A methionine on one helix of the target offers its flexible, nonpolar side chain to two helices of an 84-residue minibinder. Beside it runs a hydrophobic patch edged with charged residues. The target is the TATA-binding protein-associated phosphoprotein of Entamoeba, possibly a single domain of it.

Target sequence: MASSYSPRSQFEKTRNYMACQQAILIGLLNEEFKVTIQKPVKKASVTQQYLNIRLIQRKNDVIEIDHFVEERCAERKEHDINSGVSISAAKQRVGKNKITELNLLLIDILNMLGYTFTTTTSEGKNGAMKNESIKSVYRNGKYLCGKEGIVNIGKKINKYLCELIEKNNEITIDYNDISLREYINSLVSL

Starting binder: SEEEKKDRKAIVKNVASFVENGKDELFGVDESGNRRYLRRLSPSQRKLMKFIIESALERAGPEAFEEAEGKKVKEQAEMLLEYL

This is the structural model for those sequences.
């Protein structure tokens, strides 16, 4: 087996995986919460699109996920600048830091709901945030899926979500959406 | 329902871990370039932490907190909620 390396190809694979991973996390969250998603400001040229998550809702409570993530990213940018990172470099980190902060937040919320995750962690250069990619998902201690399930089912969920928001800039997915439930249930067969 | 008991115990364990991490956020313990601890949590951060803890306690249900370990976790969570 020969490995063919290309920086562009690896970047695209990583972007696609993060979108698939996010799609799985949205599907799991939707079992308990209404989830409001938004089109990305800048549409990427890759097949899977990493979405913005504006808020989640339970009963009458609303949590503005995007606001929390923006605050964390602003604090990290300030920390970087105070640590000697150039303003230009700190600005360039914002997009990656946003994805990482959102990913960690969604994992934290799902942990509280009985999910656990194993991850592959990589360190960023010069104080950039650690990047975590999910390897496996456990629901209440029982194995749910691994990387193959994340990719295969995450692609389907991402496509479905992108179709939902195609007509609108923002859409709220009601509790336990039938399609998302069916996709998540199919993970057990993989 | 043994699976329901296992589910509730998993939630209680995760609440305990989150409460401990929340205490660190409030009292400023940090390394690795995470949060700067000369700053208090913002109102939105406090609201989010409260929302997560309350949702997890509700999902676990009252039976999860009848035994000694669960009672301790609930008491610690309620103490943190007073700060939030």
């Amino acid at each position: 087996m020969a490995s063919s390396y290309s920086p562009r190809s690896q970047f695209e694979k990583t972007r696609n995986y993060m979108a698939c991973q996010q799609a799985i996390l949205i599907g799991l969250l939707n079992e308990e919460f209404k989830v409001t998603i938004q089109k990305p400001v800048k549409k990427a040229s890759v097949t899977q699109q990493y979405l913005n998550i504006r808020l989640i809702q339970r009963k009458n409570d609303v949590i503005e996920i995007d606001h929390f993530v923006e605050e964390r990213c602003a604090e990290r940018k300030e920390h970087d600048i105070n640590s000697g990172v150039s303003i230009s470099a700190a600005k360039q980190r914002v997009g990656k830091n946003k994805i990482t902060e959102l990913n960690l937040l969604l994992i934290d919320i799902l942990n509280m709901l009985g999910y656990t995750f194993t991850t592959t962690t990589s360190e960023g250069k010069n104080g950039a945030m650690k990047n975590e990619s999910i390897k496996s998902v456990y629901r209440n201690g029982k194995y749910l899926c691994g990387k193959e399930g994340i990719v295969n089912i995450g692609k389907k969920i991402n496509k479905y979500l992108c179709e939902l928001i195609e007509k609108n800039n923002e859409i709220t997915i009601d509790y336990n959406d039938i399609s998302l439930r069916e996709y998540i249930n199919s993970l057990v067969s993989l | 329902s043994e699976e329901e008991k296992k589910d509730r115990k998993a939630i209680v364990k995760n609440v305990a871990s989150f409460v401990e991490n929340g205490k660190d956020e409030l009292f400023g313990v940090d390394e690795s370039g995470n949060r700067r601890y000369l700053r208090r949590l913002s109102p939105s951060q406090r609201k989010l932490m409260k929302f997560i803890i309350e949702s997890a306690l509700e999902r676990a249900g009252p039976e999860a907190f009848e035994e000694a370990e669960g009672k301790k976790v609930k008491e610690q969570a309620e103490m943190l909620l007073e700060y939030l």

At the outset this methionine, Met112, meets the binder's Phe18 on helix 1 and Ile52 on helix 2, while the binder's Leu48 and Phe51 cover the patch around target Ile63. All structures and effects on binding described here are computed, not measured. Each trial mutates the baseline, the best design so far.

## Trial 1: Gly33 and Arg39

The binder takes methionine in place of Gly33 and histidine in place of Arg39, two loop residues without lasting target contacts. Predicted affinity holds about steady, and the baseline stays. Neither new side chain engages the target, which probably explains the indifference.

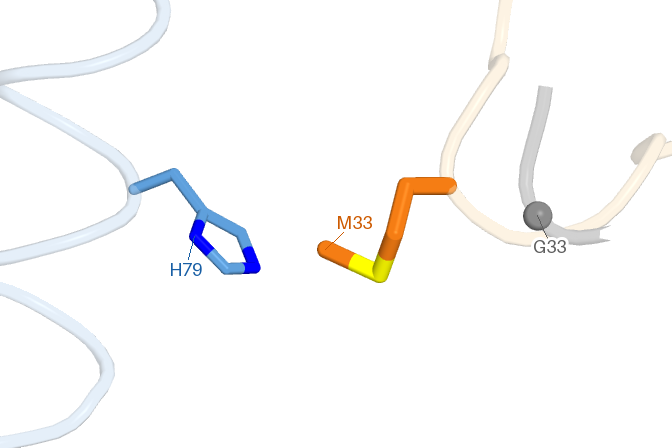
Methionine in place of Gly33 near target His79, with the old binder overlaid on the new pose (old side chain gray, new orange, target blue). In every panel, a dashed line is a polar contact in that particular model; the text counts only contacts that most of the models share.

## Trial 2: Phe18 and Glu54

Tyrosine in place of Phe18 alters a ring resting on target Met112, and arginine in place of Glu54 reverses a negative charge close to target Asp61. The variant is expected to bind more strongly and becomes the baseline.

The pose shifts, with Tyr18 still on Met112 and Arg54 forming a salt bridge to Asp61. Turning repulsion into attraction is the likeliest benefit, though the two mutations are not tested separately.

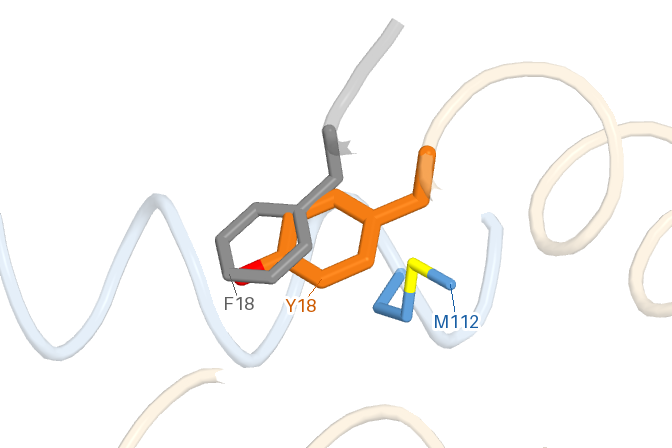
Tyrosine in place of Phe18, beside target Met112.

## Trial 3: Asp7 and Leu48

Next come threonine in place of Asp7 and valine in place of Leu48. The aspartate, on helix 1, pairs with target Arg139 and hydrogen-bonds to Asn140; the leucine, on helix 2, touches target Phe68, Leu105 and Ile109. The target is predicted to associate far more readily with this variant, and both mutations are kept.

Thr7 retains the hydrogen bond, Val48 settles on target Ile63 and Phe68, and binder Ile11 gains contact with Met112. The new side chains may let both helices seat better.

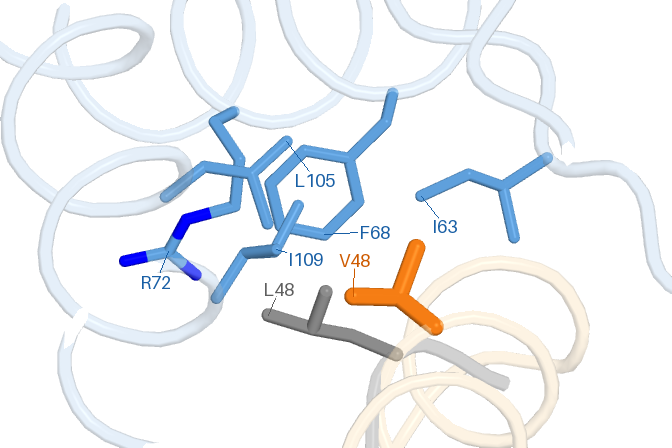
Valine in place of Leu48, with target Ile63, Phe68, Leu105 and Ile109.

## Trial 4: Val48 and Glu58

Glycine in place of Val48 removes the side chain on target Ile63 and Phe68, while methionine in place of Glu58 removes the charge paired with target Arg58 and Lys59. Computed affinity declines sharply, and neither is kept.

In a shifted pose, Gly48 hardly reaches the patch, and Met58 lies against the two basic residues without salt bridges. Lost packing, lost charge pairing and a more flexible helix could all contribute.

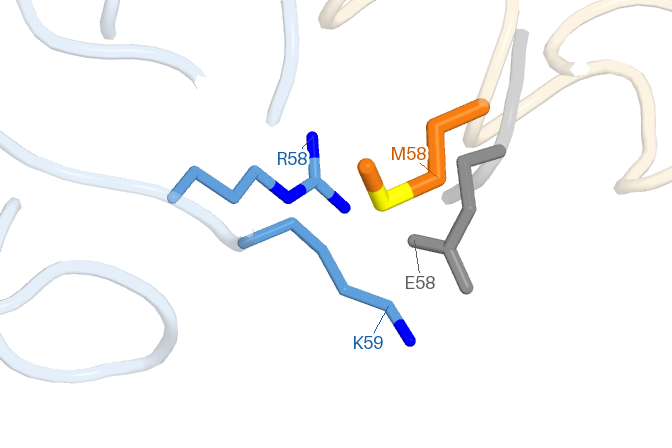
Methionine in place of Glu58, with target Arg58 and Lys59.

## Trial 5: Ser44 and Glu58

Helix 2 receives leucine in place of Ser44, which grazes target His67, Phe68 and Glu71, and glutamine in place of the salt-bridging Glu58. Binding is expected to be on par with the baseline, which stands.

Leu44 rests against all three neighbors, and Gln58 hydrogen-bonds to target Arg58. Added packing may offset weaker electrostatics, or both changes may matter little.

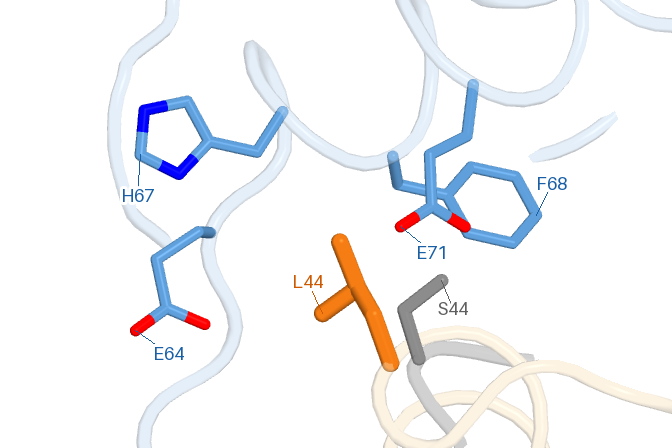
Leucine in place of Ser44, with target His67, Phe68 and Glu71.

## Trial 6: Thr7

Aspartate in place of Thr7 restores the starting residue at the hydrogen bond to target Asn140. The modelled partners associate less readily, so threonine stays.

Asp7 keeps that bond and regains its salt bridge to target Arg139, but binder Ile11 leaves Met112. The ion pair may hold helix 1 in a poorer position for packing. This reversal suggests that threonine contributed to the gain in trial 3.

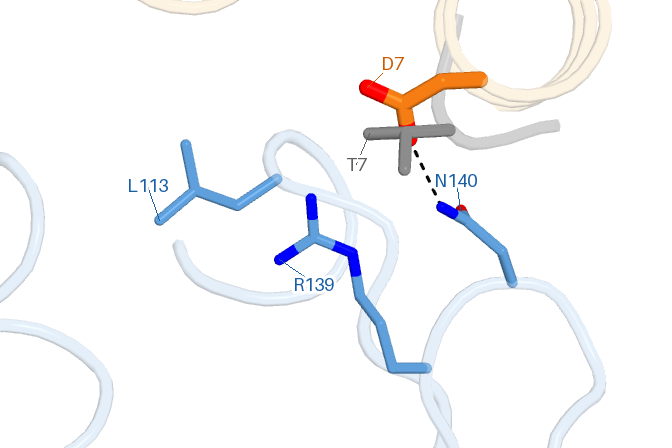
Aspartate in place of Thr7, with target Leu113, Arg139 and Asn140.

## Trial 7: Lys47 and Phe51

Helix 2 takes methionine in place of Lys47, which brushes target Ile63, and tryptophan in place of Phe51, which nestles among target Phe33, Ile56 to Arg58, and Asp61 to Ile63. Predicted affinity falls steeply, and the baseline is unchanged.

No reliable pose emerges, so new contacts cannot be read. The indole may be too large for the pocket, although the methionine could share responsibility.

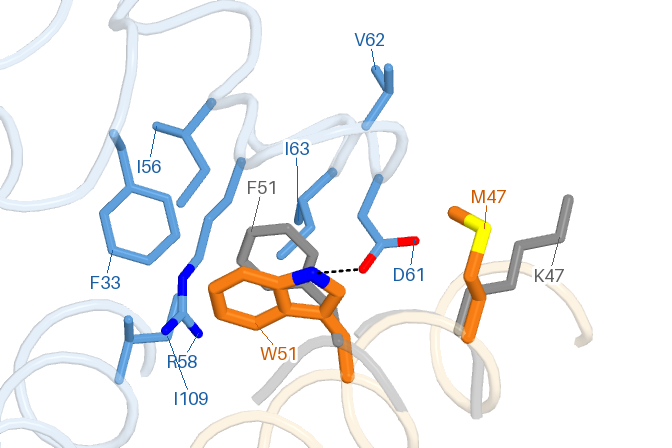
Tryptophan in place of Phe51 and methionine in place of Lys47, with target Phe33, Ile56 and Ile63.

## Trial 8: Tyr18 and Phe51

Arginine in place of Tyr18, which now leans on target Asp108, accompanies tyrosine in place of Phe51 in the pocket. This variant is expected to bind far more weakly and is set aside.

Again the binder cannot be placed with confidence. Burying a hydroxyl at position 51 may be costly, as may losing the ring at 18.

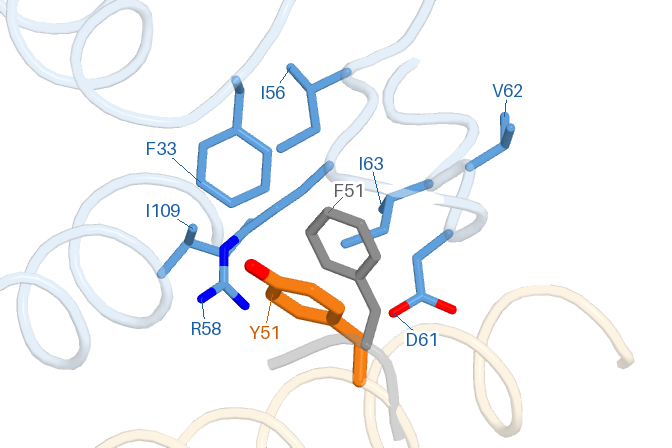
Tyrosine in place of Phe51, with target Phe33, Ile56, Asp61 and Ile63.

## Trial 9: Ile52

Serine in place of Ile52 puts a small polar group where the binder meets target Ile109 and Met112. Association is predicted to be less favorable, and isoleucine remains.

Ser52 touches Met112 but not Ile109, and binder Ile11 also loses Met112. Isoleucine's nonpolar bulk probably supports a cluster involving both helices.

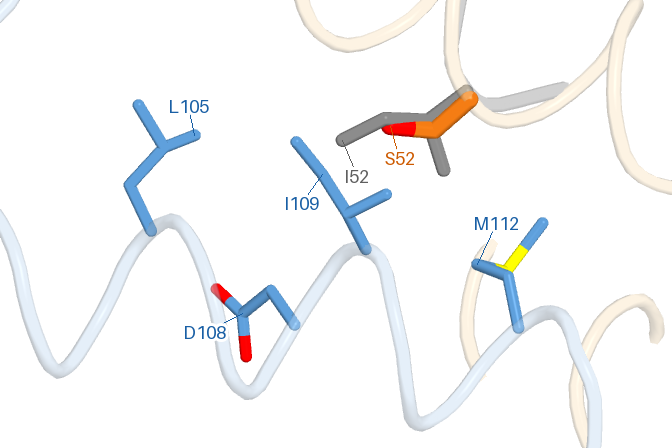
Serine in place of Ile52, with target Leu105, Asp108, Ile109 and Met112.

## Trial 10: Arg54

Proline in place of Arg54 changes the binder's partner for target Asp61. Computed affinity drops greatly, so arginine is retained.

Pro54 makes no lasting target contact. Besides forfeiting the salt bridge, proline lacks a backbone amide hydrogen and may distort helix 2 one turn from Phe51.

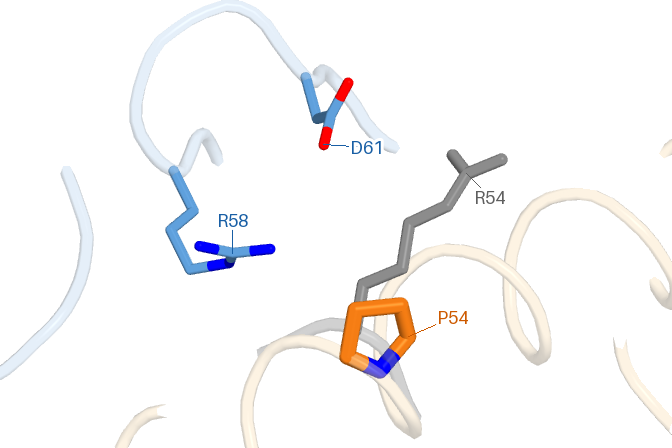
Proline in place of Arg54, with target Arg58 and Asp61.

## Trial 11: Glu3 and Ile52

Lysine in place of Glu3, a helix 1 residue skimming target Asn140, joins serine in place of Ile52, the contact to target Ile109 and Met112. Much weaker binding is expected, and the baseline stands.

The pose is too uncertain to interpret. Since Ser52 alone costs less, lysine apparently adds a penalty, perhaps through repulsion from target Lys142, which pairs with Glu3 in the starting design.

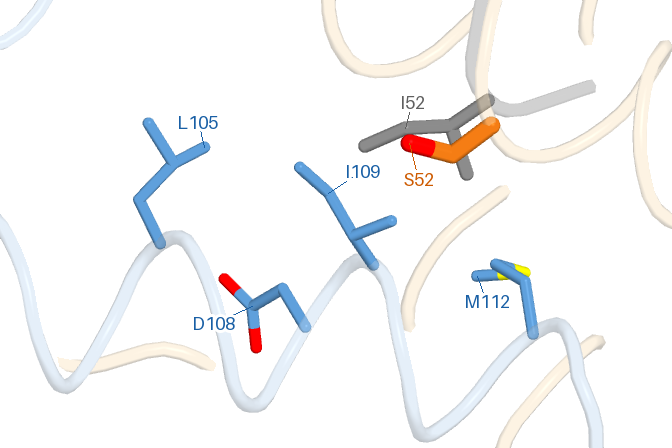
Serine in place of Ile52, shown with target Ile109 and Met112.

## Trial 12: Ala56

Glycine in place of Ala56 removes a helix 2 methyl group that presses on target Met112. The variant is predicted to associate far more readily and becomes the baseline.

Gly56 scarcely touches the methionine, while binder Lys47 gains a hydrogen bond to the backbone of target Val62. Relief of crowding is plausible, but the contacts alone do not explain so large a gain.

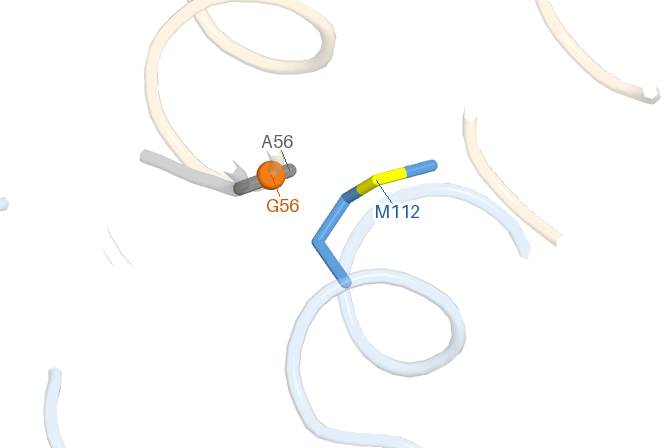
Glycine in place of Ala56, beside target Met112.

## Trial 13: Arg39 and Glu58

The binder takes leucine in place of Arg39, now just within reach of target Glu75, and isoleucine in place of Glu58, the partner of target Arg58 and Lys59. Predicted affinity declines severely, and both are dropped.

Leu39 finds no stable partner, Ile58 only grazes target Met112, and binder Phe51 loses target Gln57 and Arg58. The missing salt bridges may loosen the pocket's edge, though the loop mutation could also matter.

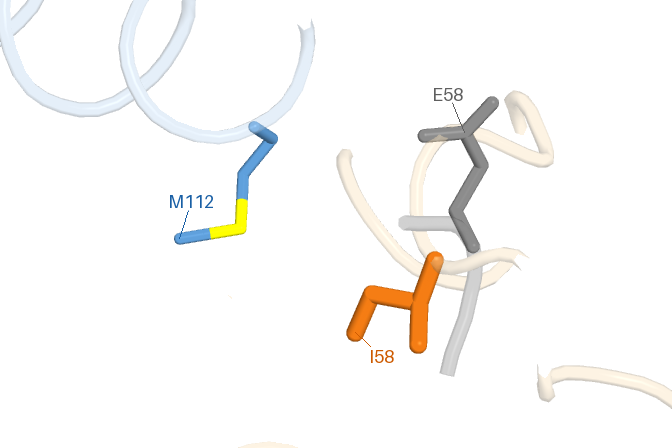
Isoleucine in place of Glu58 near target Met112, with the old binder overlaid on the new pose.

## Trial 14: Thr7 and Phe51

Serine in place of Thr7, at target Asn140, is combined with tyrosine in place of the pocket residue Phe51. Binding is expected to be weaker than for the baseline, which is kept.

Ser7 preserves the hydrogen bond, but Tyr51 touches only target Phe33, Asp61 and Ile63, and binder Arg54 loses its salt bridge. The hydroxyl plausibly unseats the ring, although serine's effect is not isolated.

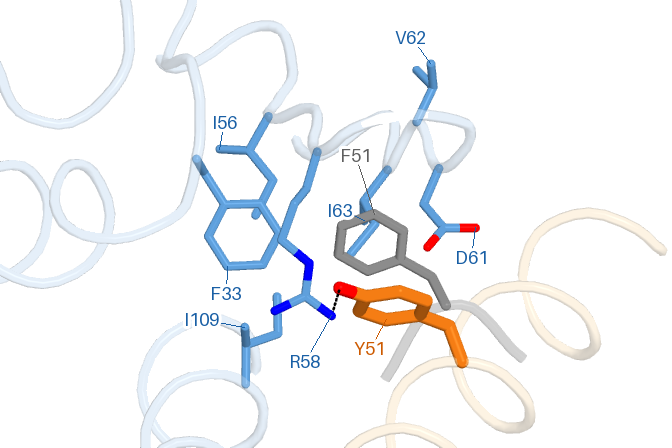
Tyrosine in place of Phe51, shown with target Phe33, Asp61 and Ile63.

## Trial 15: Glu3 and Arg39

Tryptophan in place of Glu3 and lysine in place of Arg39 alter glancing contacts with target Asn140 and Glu75, respectively. The modelled partners associate far less readily, and neither mutation is adopted.

Trp3 lies on target Thr116, Thr118 and Tyr138, while Lys39 has no steady partner. The pose shifts, and binder Thr7 and Asn14 lose their hydrogen bonds to the target. The new packing may come at the expense of helix 1's seating.

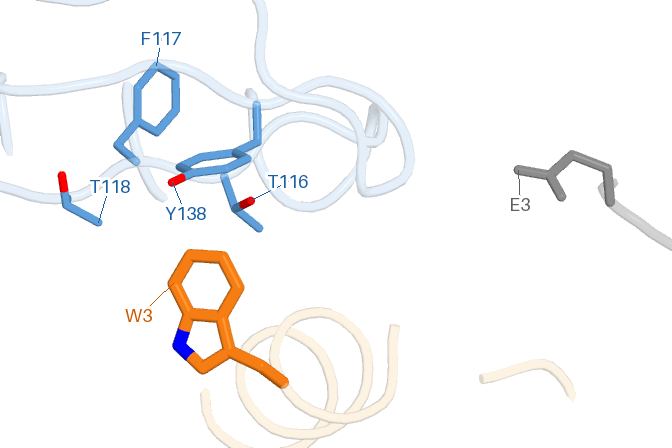
Tryptophan in place of Glu3 near target Thr116, Thr118 and Tyr138, with the old binder overlaid on the new pose.

## What the target favors

The best design is that of trial 12, predicted to bind far better than the start. It carries Thr7, Tyr18, Val48, Arg54 and Gly56.

Final binder: SEEEKKTRKAIVKNVASYVENGKDELFGVDESGNRRYLRRLSPSQRKVMKFIIRSGLERAGPEAFEEAEGKKVKEQAEMLLEYL

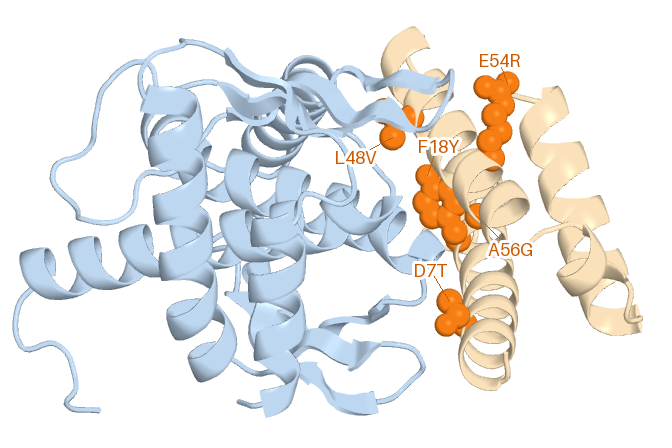
The final complex, with the target pale blue, the binder pale orange and side chains differing from the start as orange spheres.

The predictions favor a closely fitted nonpolar face on binder helix 2: phenylalanine at 51 in the pocket, valine at 48 against target Ile63 and Phe68, and isoleucine at 52 against target Ile109 and Met112. Beside that methionine, glycine is preferred to alanine at 56, while helix 1 supplies Ile11 and an aromatic ring at 18.

At the rim, they favor threonine over aspartate at 7 for target Asn140, arginine at 54 for target Asp61, and glutamate, or possibly glutamine, at 58 for target Arg58. They argue against serine at 52 and proline at 54. On the less certain evidence of paired mutations, they also discourage larger rings at 51, glycine at 48, nonpolar residues at 58, and lysine or tryptophan at 3.